Target, a DUF342 domain-containing protein from Actinomycetes (possibly a single domain of it): MDDAEIREQLKELEAELARLRASAADIRREIGERWDAPTDAAEIAMVITNAEQQESLIETLEARRERLLQKLGSS

Starting antibody Fv: VH: QVQLVQSGAEVKKPGASVKVSCKASGYIFTLNNIHWVRQAPGQGLEWMGEIRLLIDTTNYNEKFKSRVTMTRDTSTSTVYMELSSLRSEDTAVYYCARDDGLPAFALWGQGTTVTVSS VL: DIQMTQSPSSLSASVGDRVTITCRASQGIFSELAWYQQKPGKAPKLLIYSASNLETGVPSRFSGSGSGTDFTFTISSLQPEDIATYYCQQGFLSPYTFGQGTKLEIK

The predicted pose of the binder on its target:
Amino acid sequence: MDDAEIREQLKELEAELARLRASAADIRREIGERWDAPTDAAEIAMVITNAEQQESLIETLEARRERLLQKLGSS
Amino acid sequence: QVQLVQSGAEVKKPGASVKVSCKASGYIFTLNNIHWVRQAPGQGLEWMGEIRLLIDTTNYNEKFKSRVTMTRDTSTSTVYMELSSLRSEDTAVYYCARDDGLPAFALWGQGTTVTVSS
Amino acid sequence: DIQMTQSPSSLSASVGDRVTITCRASQGIFSELAWYQQKPGKAPKLLIYSASNLETGVPSRFSGSGSGTDFTFTISSLQPEDIATYYCQQGFLSPYTFGQGTKLEIK
């Protein structure tokens, strides 16, 4: 993979990370705004499960970005 | 009310360890990541690492990786940062901070002063 | 590590002045940049995230712009309570790094 291909993949990856992070931030702010009152335990569990999946995907994509940046550093 | 409250000031000798606590309240503790940032007297801000509570992973600044450990106690909604083999240059105010899903910190603890002197 | 360089290191201005601080990253960080205000003895306060988004509760005289490597923070009309040190911070790649700070004083 040449540098131009790596840079294109990094651009696409950063766009995906930006979307995921914005979605996560919106959900967390929305919950924080509503949290000063009791909420259904089933709703909370579902939100937490979805947030876990998002965070795991974000961490995976961050690791991939780091590997791609490393490839640019070695070329 | 949403807040992070840290443990009190510490005075340590070189070679010792310090463990600073950061207690979260007013929000779902595991939902947000907690970061640690320190500030030496008269100096700027230095990121030390993070703990991602949802997936129970840590990510440390390589500068501190051999000496820092971040842990959590979910039953008390508390995060801990332990720094070992202290040196005089570790004298600083240590802050915990929460990010909202972006590595940008809207909520900070009040800071814990750690002084390392012989 | 990504180095963040702020300019100027210190600044004196009068109430009502337009104040501009710049922050330059040693490599592209897209728009993953935040601006903080810190007053003596206090924790930093987030003003702007993602380069240009104003944090909830922050007065509209504060703004940010830029992408890639060059970023600008502006106070449109300086108020007495804006006396502080200002920091930029990149959130693109760990270790997340801060600029060295800009100390803002009133003339």
């Amino acid at each position: 993979m040449d540098d131009a291909e790596i840079r294109e993949q990094l651009k696409e990856l950063e766009a995906e990370l930006a979307r995921l992070r914005a979605s996560a931030a919106d959900i967390r702010r929305e919950i924080g705004e509503r949290w000063d009152a009791p909420t259904d335990a089933a709703e909370i569990a579902m939100v937490i499960t979805n947030a876990e999946q998002q965070e795991s995907l974000i961490e995976t994509l961050e690791a991939r970005r780091e590997r791609l940046l490393q490839k640019l550093g070695s070329s | 009310q949403v807040q992070l409250v840290q443990s009190g000031a510490e005075v340590k000798k070189p070679g010792a360890s310090v463990k600073v606590s950061c207690k979260a309240s007013g929000y779902i503790f595991t939902l947000n990541n907690i970061h640690w940032v320190r500030q030496a007297p008269g100096q700027g801000l230095e990121w030390m690492g993070e703990i991602r509570l949802l997936i129970d992973t840590t990510n440390y600044n390589e500068k501190f990786k051999s000496r820092v450990t971040m842990t959590r106690d979910t039953s008390t909604s508390t995060v801990y940062m332990e720094l070992s083999s202290l040196r005089s240059e570790d004298t600083a105010v240590y802050y915990c901070a929460r990010d909202d899903g972006l590595p940008a910190f809207a909520l900070w603890g009040q800071g814990t002063t750690v002084t390392v002197s012989s | 590590d990504i180095q963040m360089t702020q300019s100027p290191s210190s600044l004196s201005a009068s109430v009502g002045d337009r104040v501009t601080i710049t922050c330059r990253a040693s490599q592209g960080i897209f728009s993953e940049l935040a601006w903080y205000q810190q007053k003596p003895g206090k924790a930093p306060k987030l003003l702007i995230y993602s380069a240009s988004n104003l944090e909830t509760g922050v007065p509209s005289r504060f703004s940010g712009s830029g992408s890639g490597t060059d970023f600008t923070f502006t106070i449109s009309s300086l108020q007495p309570e804006d006396i502080a040190t200002y920091y930029c911070q990149q959130g693109f790649l760990s270790p997340y790094t801060f600029g060295q700070g800009t100390k803002l004083e009133i003339k």

The site is largely helical and rich in charged side chains. Heavy-chain CDR-H2 faces an acidic stretch of the target comprising E52, E55, E59 and E62, while CDR-H1 lies against target R28, I31 and W35, and CDR-H3 reaches target R21. The light-chain loops meet target E14, R65 and L69.

Residues are numbered sequentially along each chain, not by an antibody scheme. All structures and binding outcomes here are computed predictions, and none has been measured.

## Round 1: heavy-chain Y27F, light-chain F30Y

The Y27F/F30Y variant is predicted to lose affinity relative to the starting design. Originally, light-chain F30 rests against target E14 and heavy-chain Y27 has no steady partner. One change removes a ring hydroxyl and the other adds one, but the variant cannot be placed reliably on the target, and neither change can be blamed alone. Both are dropped.

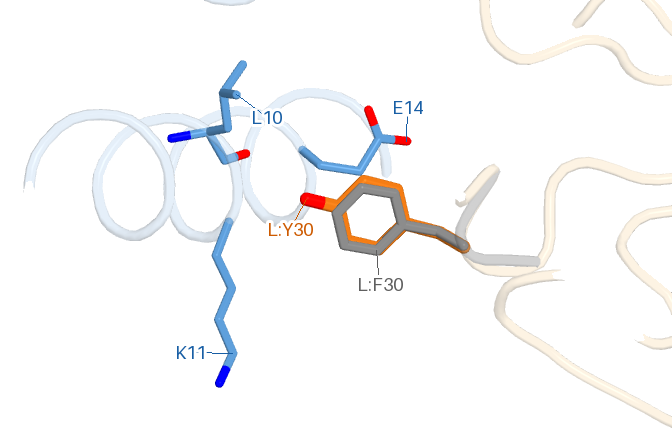
Light-chain F30Y is laid onto the earlier pose near target L10, K11 and E14, with the old side chain gray, the new one orange and target residues blue. The close-ups each come from a single predicted structure, whose polar contacts are dashed; the text counts only contacts that most of the models share.

## Round 2: heavy-chain R52Y

With R52Y, the modelled association deteriorates sharply. Heavy-chain R52 lies against target E55 and forms salt bridges to both E55 and E62, whereas the variant has no dependable pose. Tyrosine offers bulk without positive charge, so losing those bridges is the likely cause. Arginine stays.

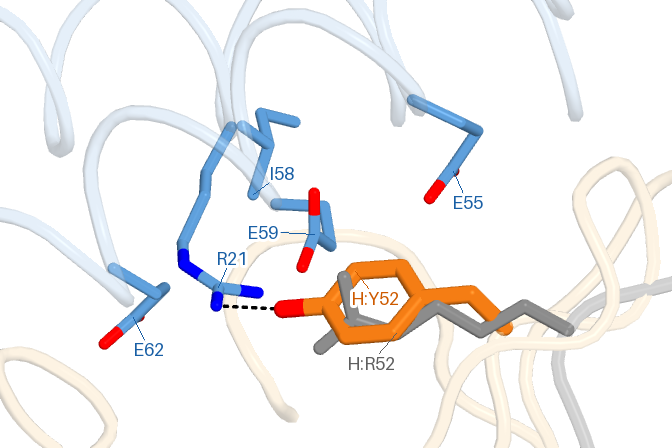
Heavy-chain R52Y is shown with target E55, E59 and E62.

## Round 3: light-chain F30H

Variant F30H behaves in prediction as a severely compromised binder and is set aside. No clear binding geometry replaces the one in which light-chain F30 meets target E14. Histidine is smaller and more polar than phenylalanine, which suggests that this position needs a broad nonpolar face despite its acidic neighbour.

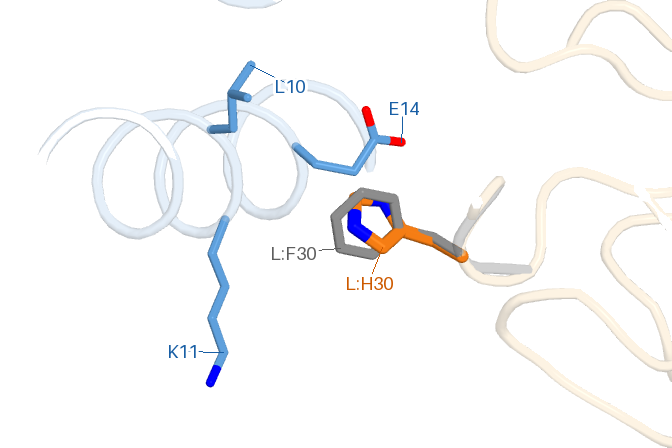
Light-chain F30H is overlaid on the earlier pose beside target L10, K11 and E14.

## Round 4: heavy-chain I55A/T57S

The prediction for I55A/T57S is a setback. Heavy-chain I55 spans target E55, S56 and E59, and heavy-chain T57 touches and hydrogen-bonds to target E59. Trimming both side chains probably removes useful packing, though the variant's pose is too uncertain to confirm it. The starting design stands.

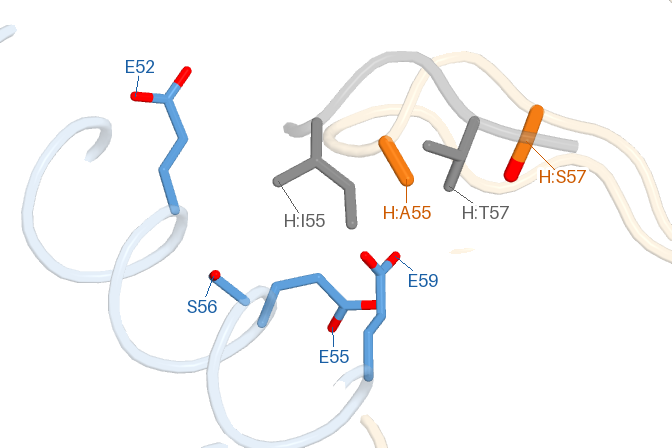
Heavy-chain I55A/T57S is shown with target E52, E55, S56 and E59.

## Round 5: light-chain F30W

F30W is computed to be affinity-enhancing. Tryptophan keeps the contact with target E14 and extends to K11, while heavy-chain I28 picks up target I31. A larger, mostly nonpolar ring can cover the aliphatic stems of charged residues, a plausible reason that also fits the poorer results with histidine and tyrosine. This becomes the best design so far.

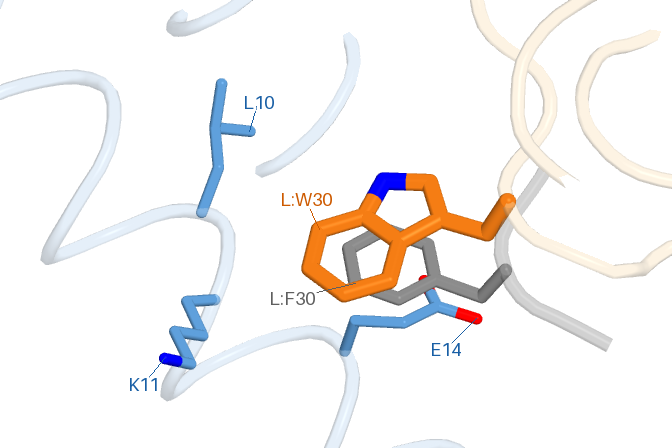
Light-chain F30W appears beside target L10, K11 and E14.

## Round 6: heavy-chain L54P/D100L

The L54P/D100L variant is expected to bind far less strongly than the best design so far. Heavy-chain L54 normally sits against target A51, E52 and E55, while heavy-chain D100 grazes target A25 and R28. Proline may distort CDR-H2, and leucine removes a charge from CDR-H3. The variant has no reliable pose, the two effects cannot be separated, and neither change is kept.

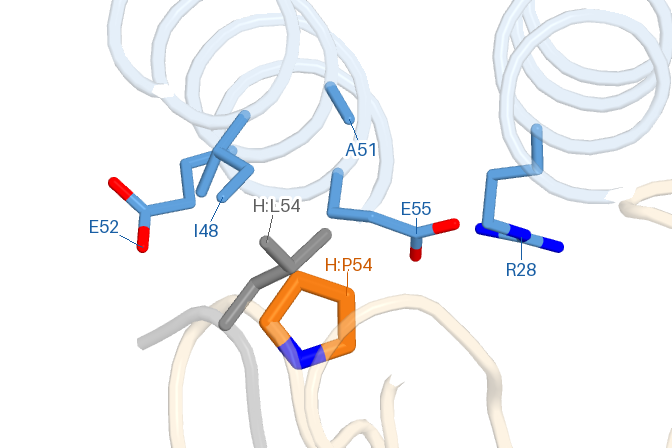
Heavy-chain L54P is shown with target A51, E52 and E55.

## Round 7: heavy-chain I28L, light-chain Y96W

The I28L/Y96W variant is predicted to gain affinity. Where heavy-chain I28 touches target I31 and W35, leucine touches G32 and W35 and forms a backbone-to-backbone hydrogen bond with G32. Heavy-chain V2 and Y27 now reach target E33, and heavy-chain N32 reaches target R28, although some packing on target I31, E52 and E59 is lost.

Moving the side-chain branch away from the backbone may let CDR-H1 settle closer. Light-chain position 96 has no steady target contact before or after, but could contribute indirectly. Both changes are carried forward.

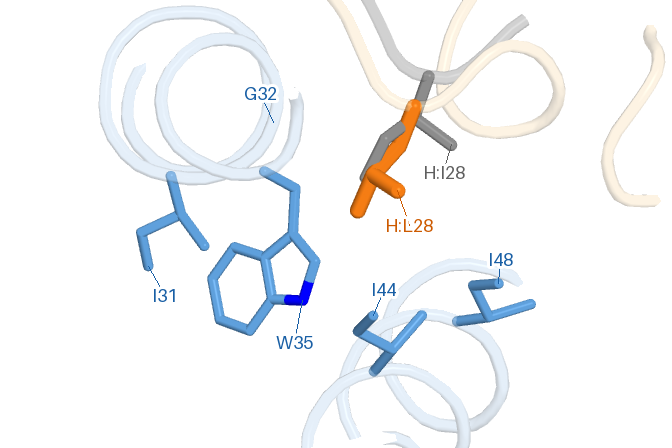
Heavy-chain I28L appears with target I31, G32 and W35.

## Round 8: heavy-chain T30R/L54R

With T30R/L54R, the modelled association seems to hold. Heavy-chain position 30 goes from brushing target I48 to a salt bridge with target E52. Heavy-chain R54 keeps target E52, trades A51 and E55 for S56, and bridges to E59. The pose shifts, however, losing the backbone bond to target G32 and the packing on E33. Gains and losses may cancel, and the pair is not adopted.

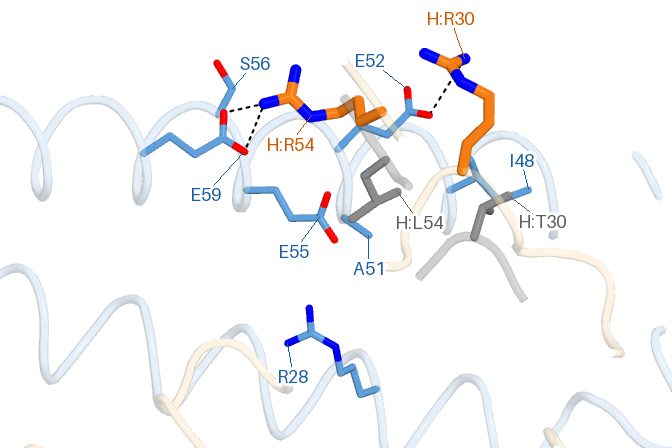
Heavy-chain T30R/L54R is shown with target I48, E52, S56 and E59.

## Round 9: heavy-chain D99E, light-chain G91Y

Variant D99E/G91Y is modelled as a compromised binder. Heavy-chain D99 only skims target R28, but the longer glutamate puts its negative charge near target E55. Light-chain position 91 exchanges a marginal contact with target R65 for one with R21. The pose shifts, gaining contacts to target E59 but losing the G32 backbone bond and E33 packing. Charge repulsion may contribute, and both changes are discarded.

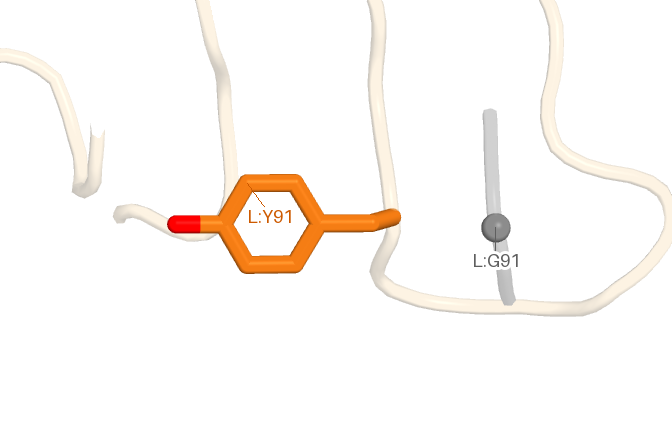
Light-chain G91Y is shown with no target residue near enough to draw.

## Round 10: heavy-chain L54Y/G101A

L54Y/G101A amounts to a large predicted setback. Beforehand, heavy-chain L54 fits against target A51, E52 and E55, and heavy-chain G101 lightly touches target R21 and R28. Afterwards, no trustworthy pose emerges. A rigid ring may fit poorly where flexible arginine is tolerated, or CDR-H3 may need glycine's backbone freedom. Neither change is retained.

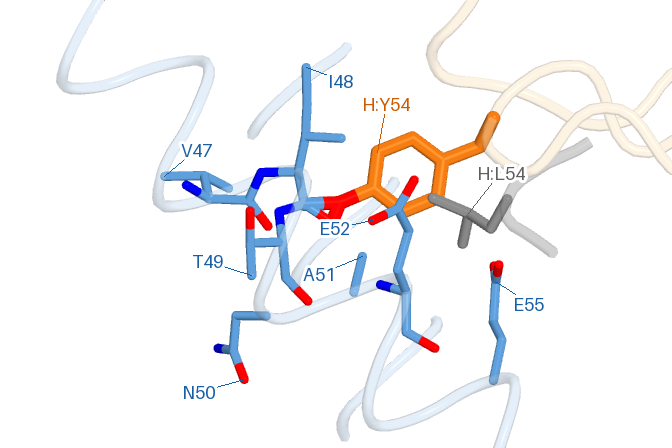
Heavy-chain L54Y appears with target I48, A51, E52 and E55.

## Round 11: heavy-chain N32Y/T57R

The prediction marks N32Y/T57R as affinity-enhancing. Heavy-chain Y32 keeps asparagine's contact with target R28, adds a hydrogen bond to that residue's backbone and covers target G32. Heavy-chain R57 turns a glancing contact with target E59 into packing and a salt bridge.

Elsewhere, target R29 loses both a salt bridge to heavy-chain D100 and an unfavorable approach by heavy-chain R98. Either new side chain could account for the gain, and both enter the best design so far.

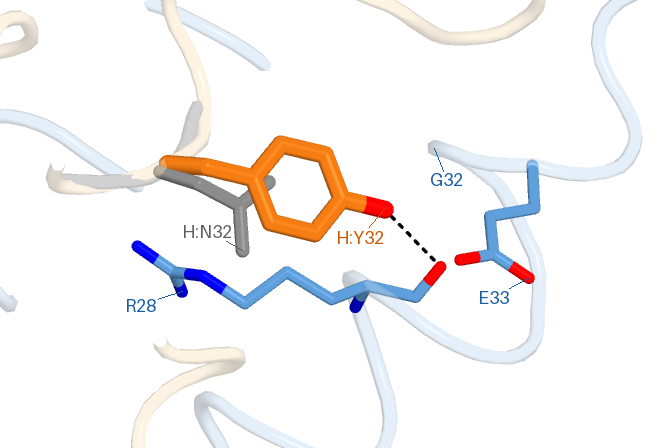
Heavy-chain N32Y is shown with target R28, G32 and E33.

## Round 12: heavy-chain Y32F/D100W

In prediction, Y32F/D100W binds far less strongly than the best design so far. Lacking the hydroxyl, heavy-chain F32 loses the hydrogen bond to target R28 and rests on R29 and G32. Heavy-chain W100 replaces an acid near target E33 with a ring against A25 and R29, while heavy-chain V2 and Y27 leave target E33. The new packing apparently cannot replace what is lost, and the pair is dropped.

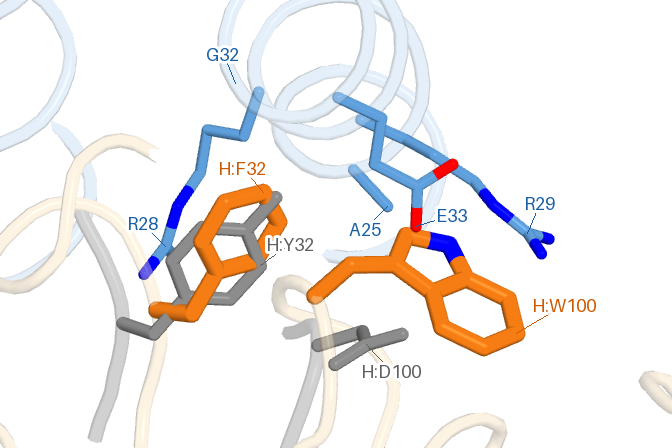
Heavy-chain Y32F/D100W appears with target A25, R28, R29, G32 and E33.

## Round 13: light-chain G91V

The G91V variant is expected to keep the affinity of the best design so far. Glycine just reaches target R65, and valine has no steady partner. Heavy-chain L31 and P103 gain contacts with target R28 and R21 respectively, while heavy-chain L28 loses target W35. The position seems to tolerate a small branched side chain without benefiting, so glycine stays.

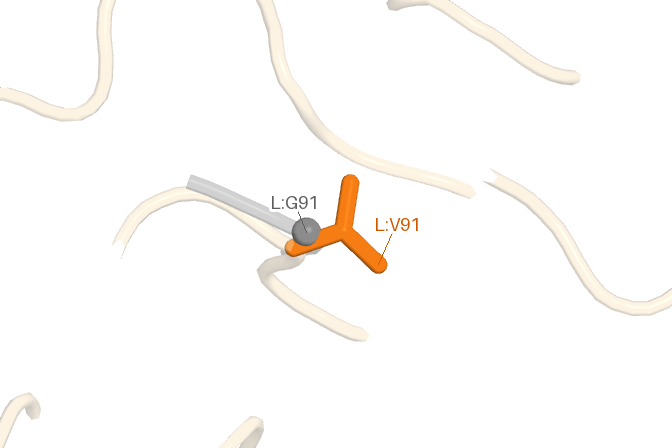
Light-chain G91V is shown with no target residue in drawing range.

## Round 14: heavy-chain R52Y/L102V

With R52Y/L102V, the computed association deteriorates greatly. The changes remove the charge pairing heavy-chain R52 with target E55 and E62, and shorten heavy-chain L102, which lies on target R21 and A25. No dependable pose remains. R52Y alone is damaging in round 2 and may suffice here, leaving the effect of L102V unknown. Neither is kept.

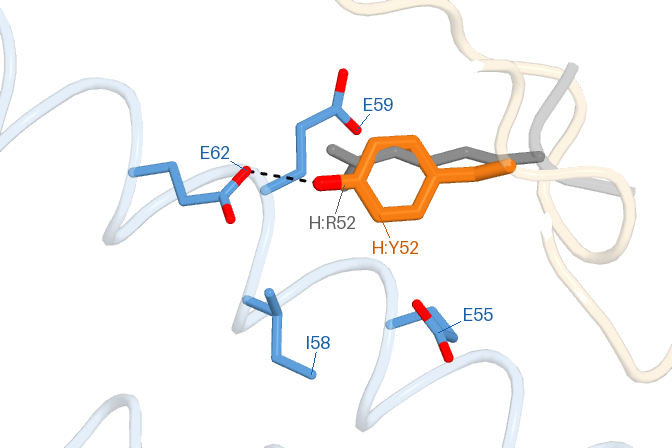
Heavy-chain R52Y appears beside target E55, I58, E59 and E62.

## Round 15: heavy-chain D100N

Variant D100N is predicted to be a much poorer binder. Heavy-chain D100 sits near the like-charged target E33, so neutralizing it might look helpful. Yet asparagine only grazes target A24, A25 and R28, and the G32 backbone bond and E33 packing disappear, despite added packing on target R28, I31 and E14. Aspartate may help hold the loops in position, but its direct contacts do not explain so large a loss. The change is not adopted.

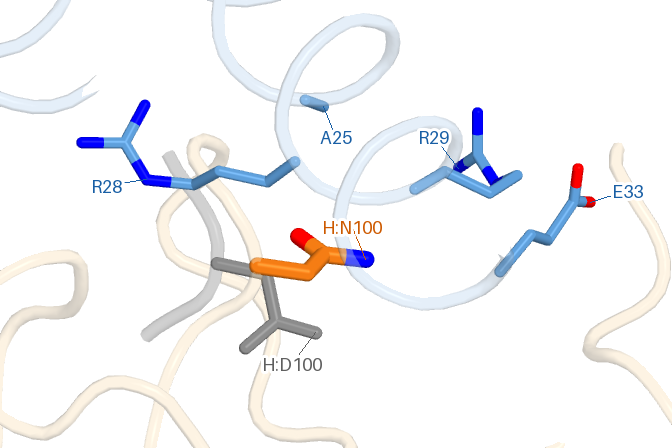
Heavy-chain D100N is shown with target A25, R28, R29 and E33.

## The resulting design

The best design overall comes from round 11 and is predicted to bind far better than the start. It carries heavy-chain I28L/N32Y/T57R and light-chain F30W/Y96W.

Its sequence: VH: QVQLVQSGAEVKKPGASVKVSCKASGYLFTLYNIHWVRQAPGQGLEWMGEIRLLIDRTNYNEKFKSRVTMTRDTSTSTVYMELSSLRSEDTAVYYCARDDGLPAFALWGQGTTVTVSS VL: DIQMTQSPSSLSASVGDRVTITCRASQGIWSELAWYQQKPGKAPKLLIYSASNLETGVPSRFSGSGSGTDFTFTISSLQPEDIATYYCQQGFLSPWTFGQGTKLEIK

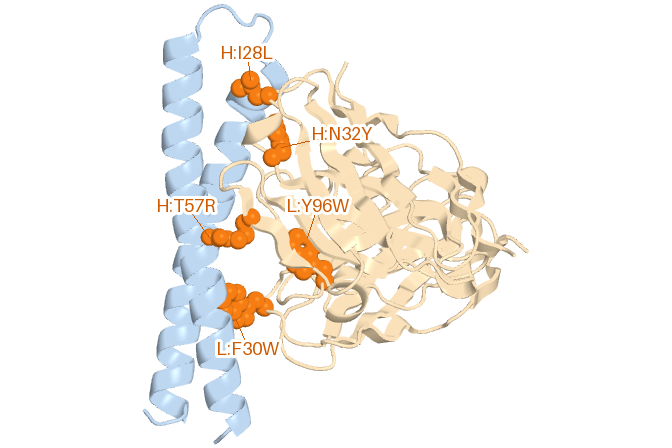
The whole final complex shows the target in pale blue and the binder in pale orange, with side chains that differ from the start as orange spheres.

## What this target wants

The predictions favor arginine opposite the acidic helix, with heavy-chain R52 bridging target E55 and E62 and heavy-chain R57 bridging target E59. Aliphatic heavy-chain L54 and I55 supply the packing between them. Extra arginines at heavy-chain 30 and 54 together bring no net gain.

Around target R28 to W35, they favor hydrogen bonds to the backbone, made by heavy-chain L28, L31 and Y32. The support for heavy-chain L28, Y32 and R57, like that for light-chain W96, comes only from paired changes.

At light-chain 30, a single change supports tryptophan, which in the final model covers target L10, L13, E14, L17 and R65. Nearby, light-chain E32 pairs with target R21 and R65, and light-chain F92 and L93 cover target L69, although these three positions are untested.

The predictions argue most directly against tyrosine at heavy-chain 52, histidine at light-chain 30 and asparagine at heavy-chain 100, where every variant lacking aspartate fares much worse. Paired changes also advise caution with proline or tyrosine at heavy-chain 54, smaller side chains at heavy-chain 55 and 57, and an acid brought close to target E55.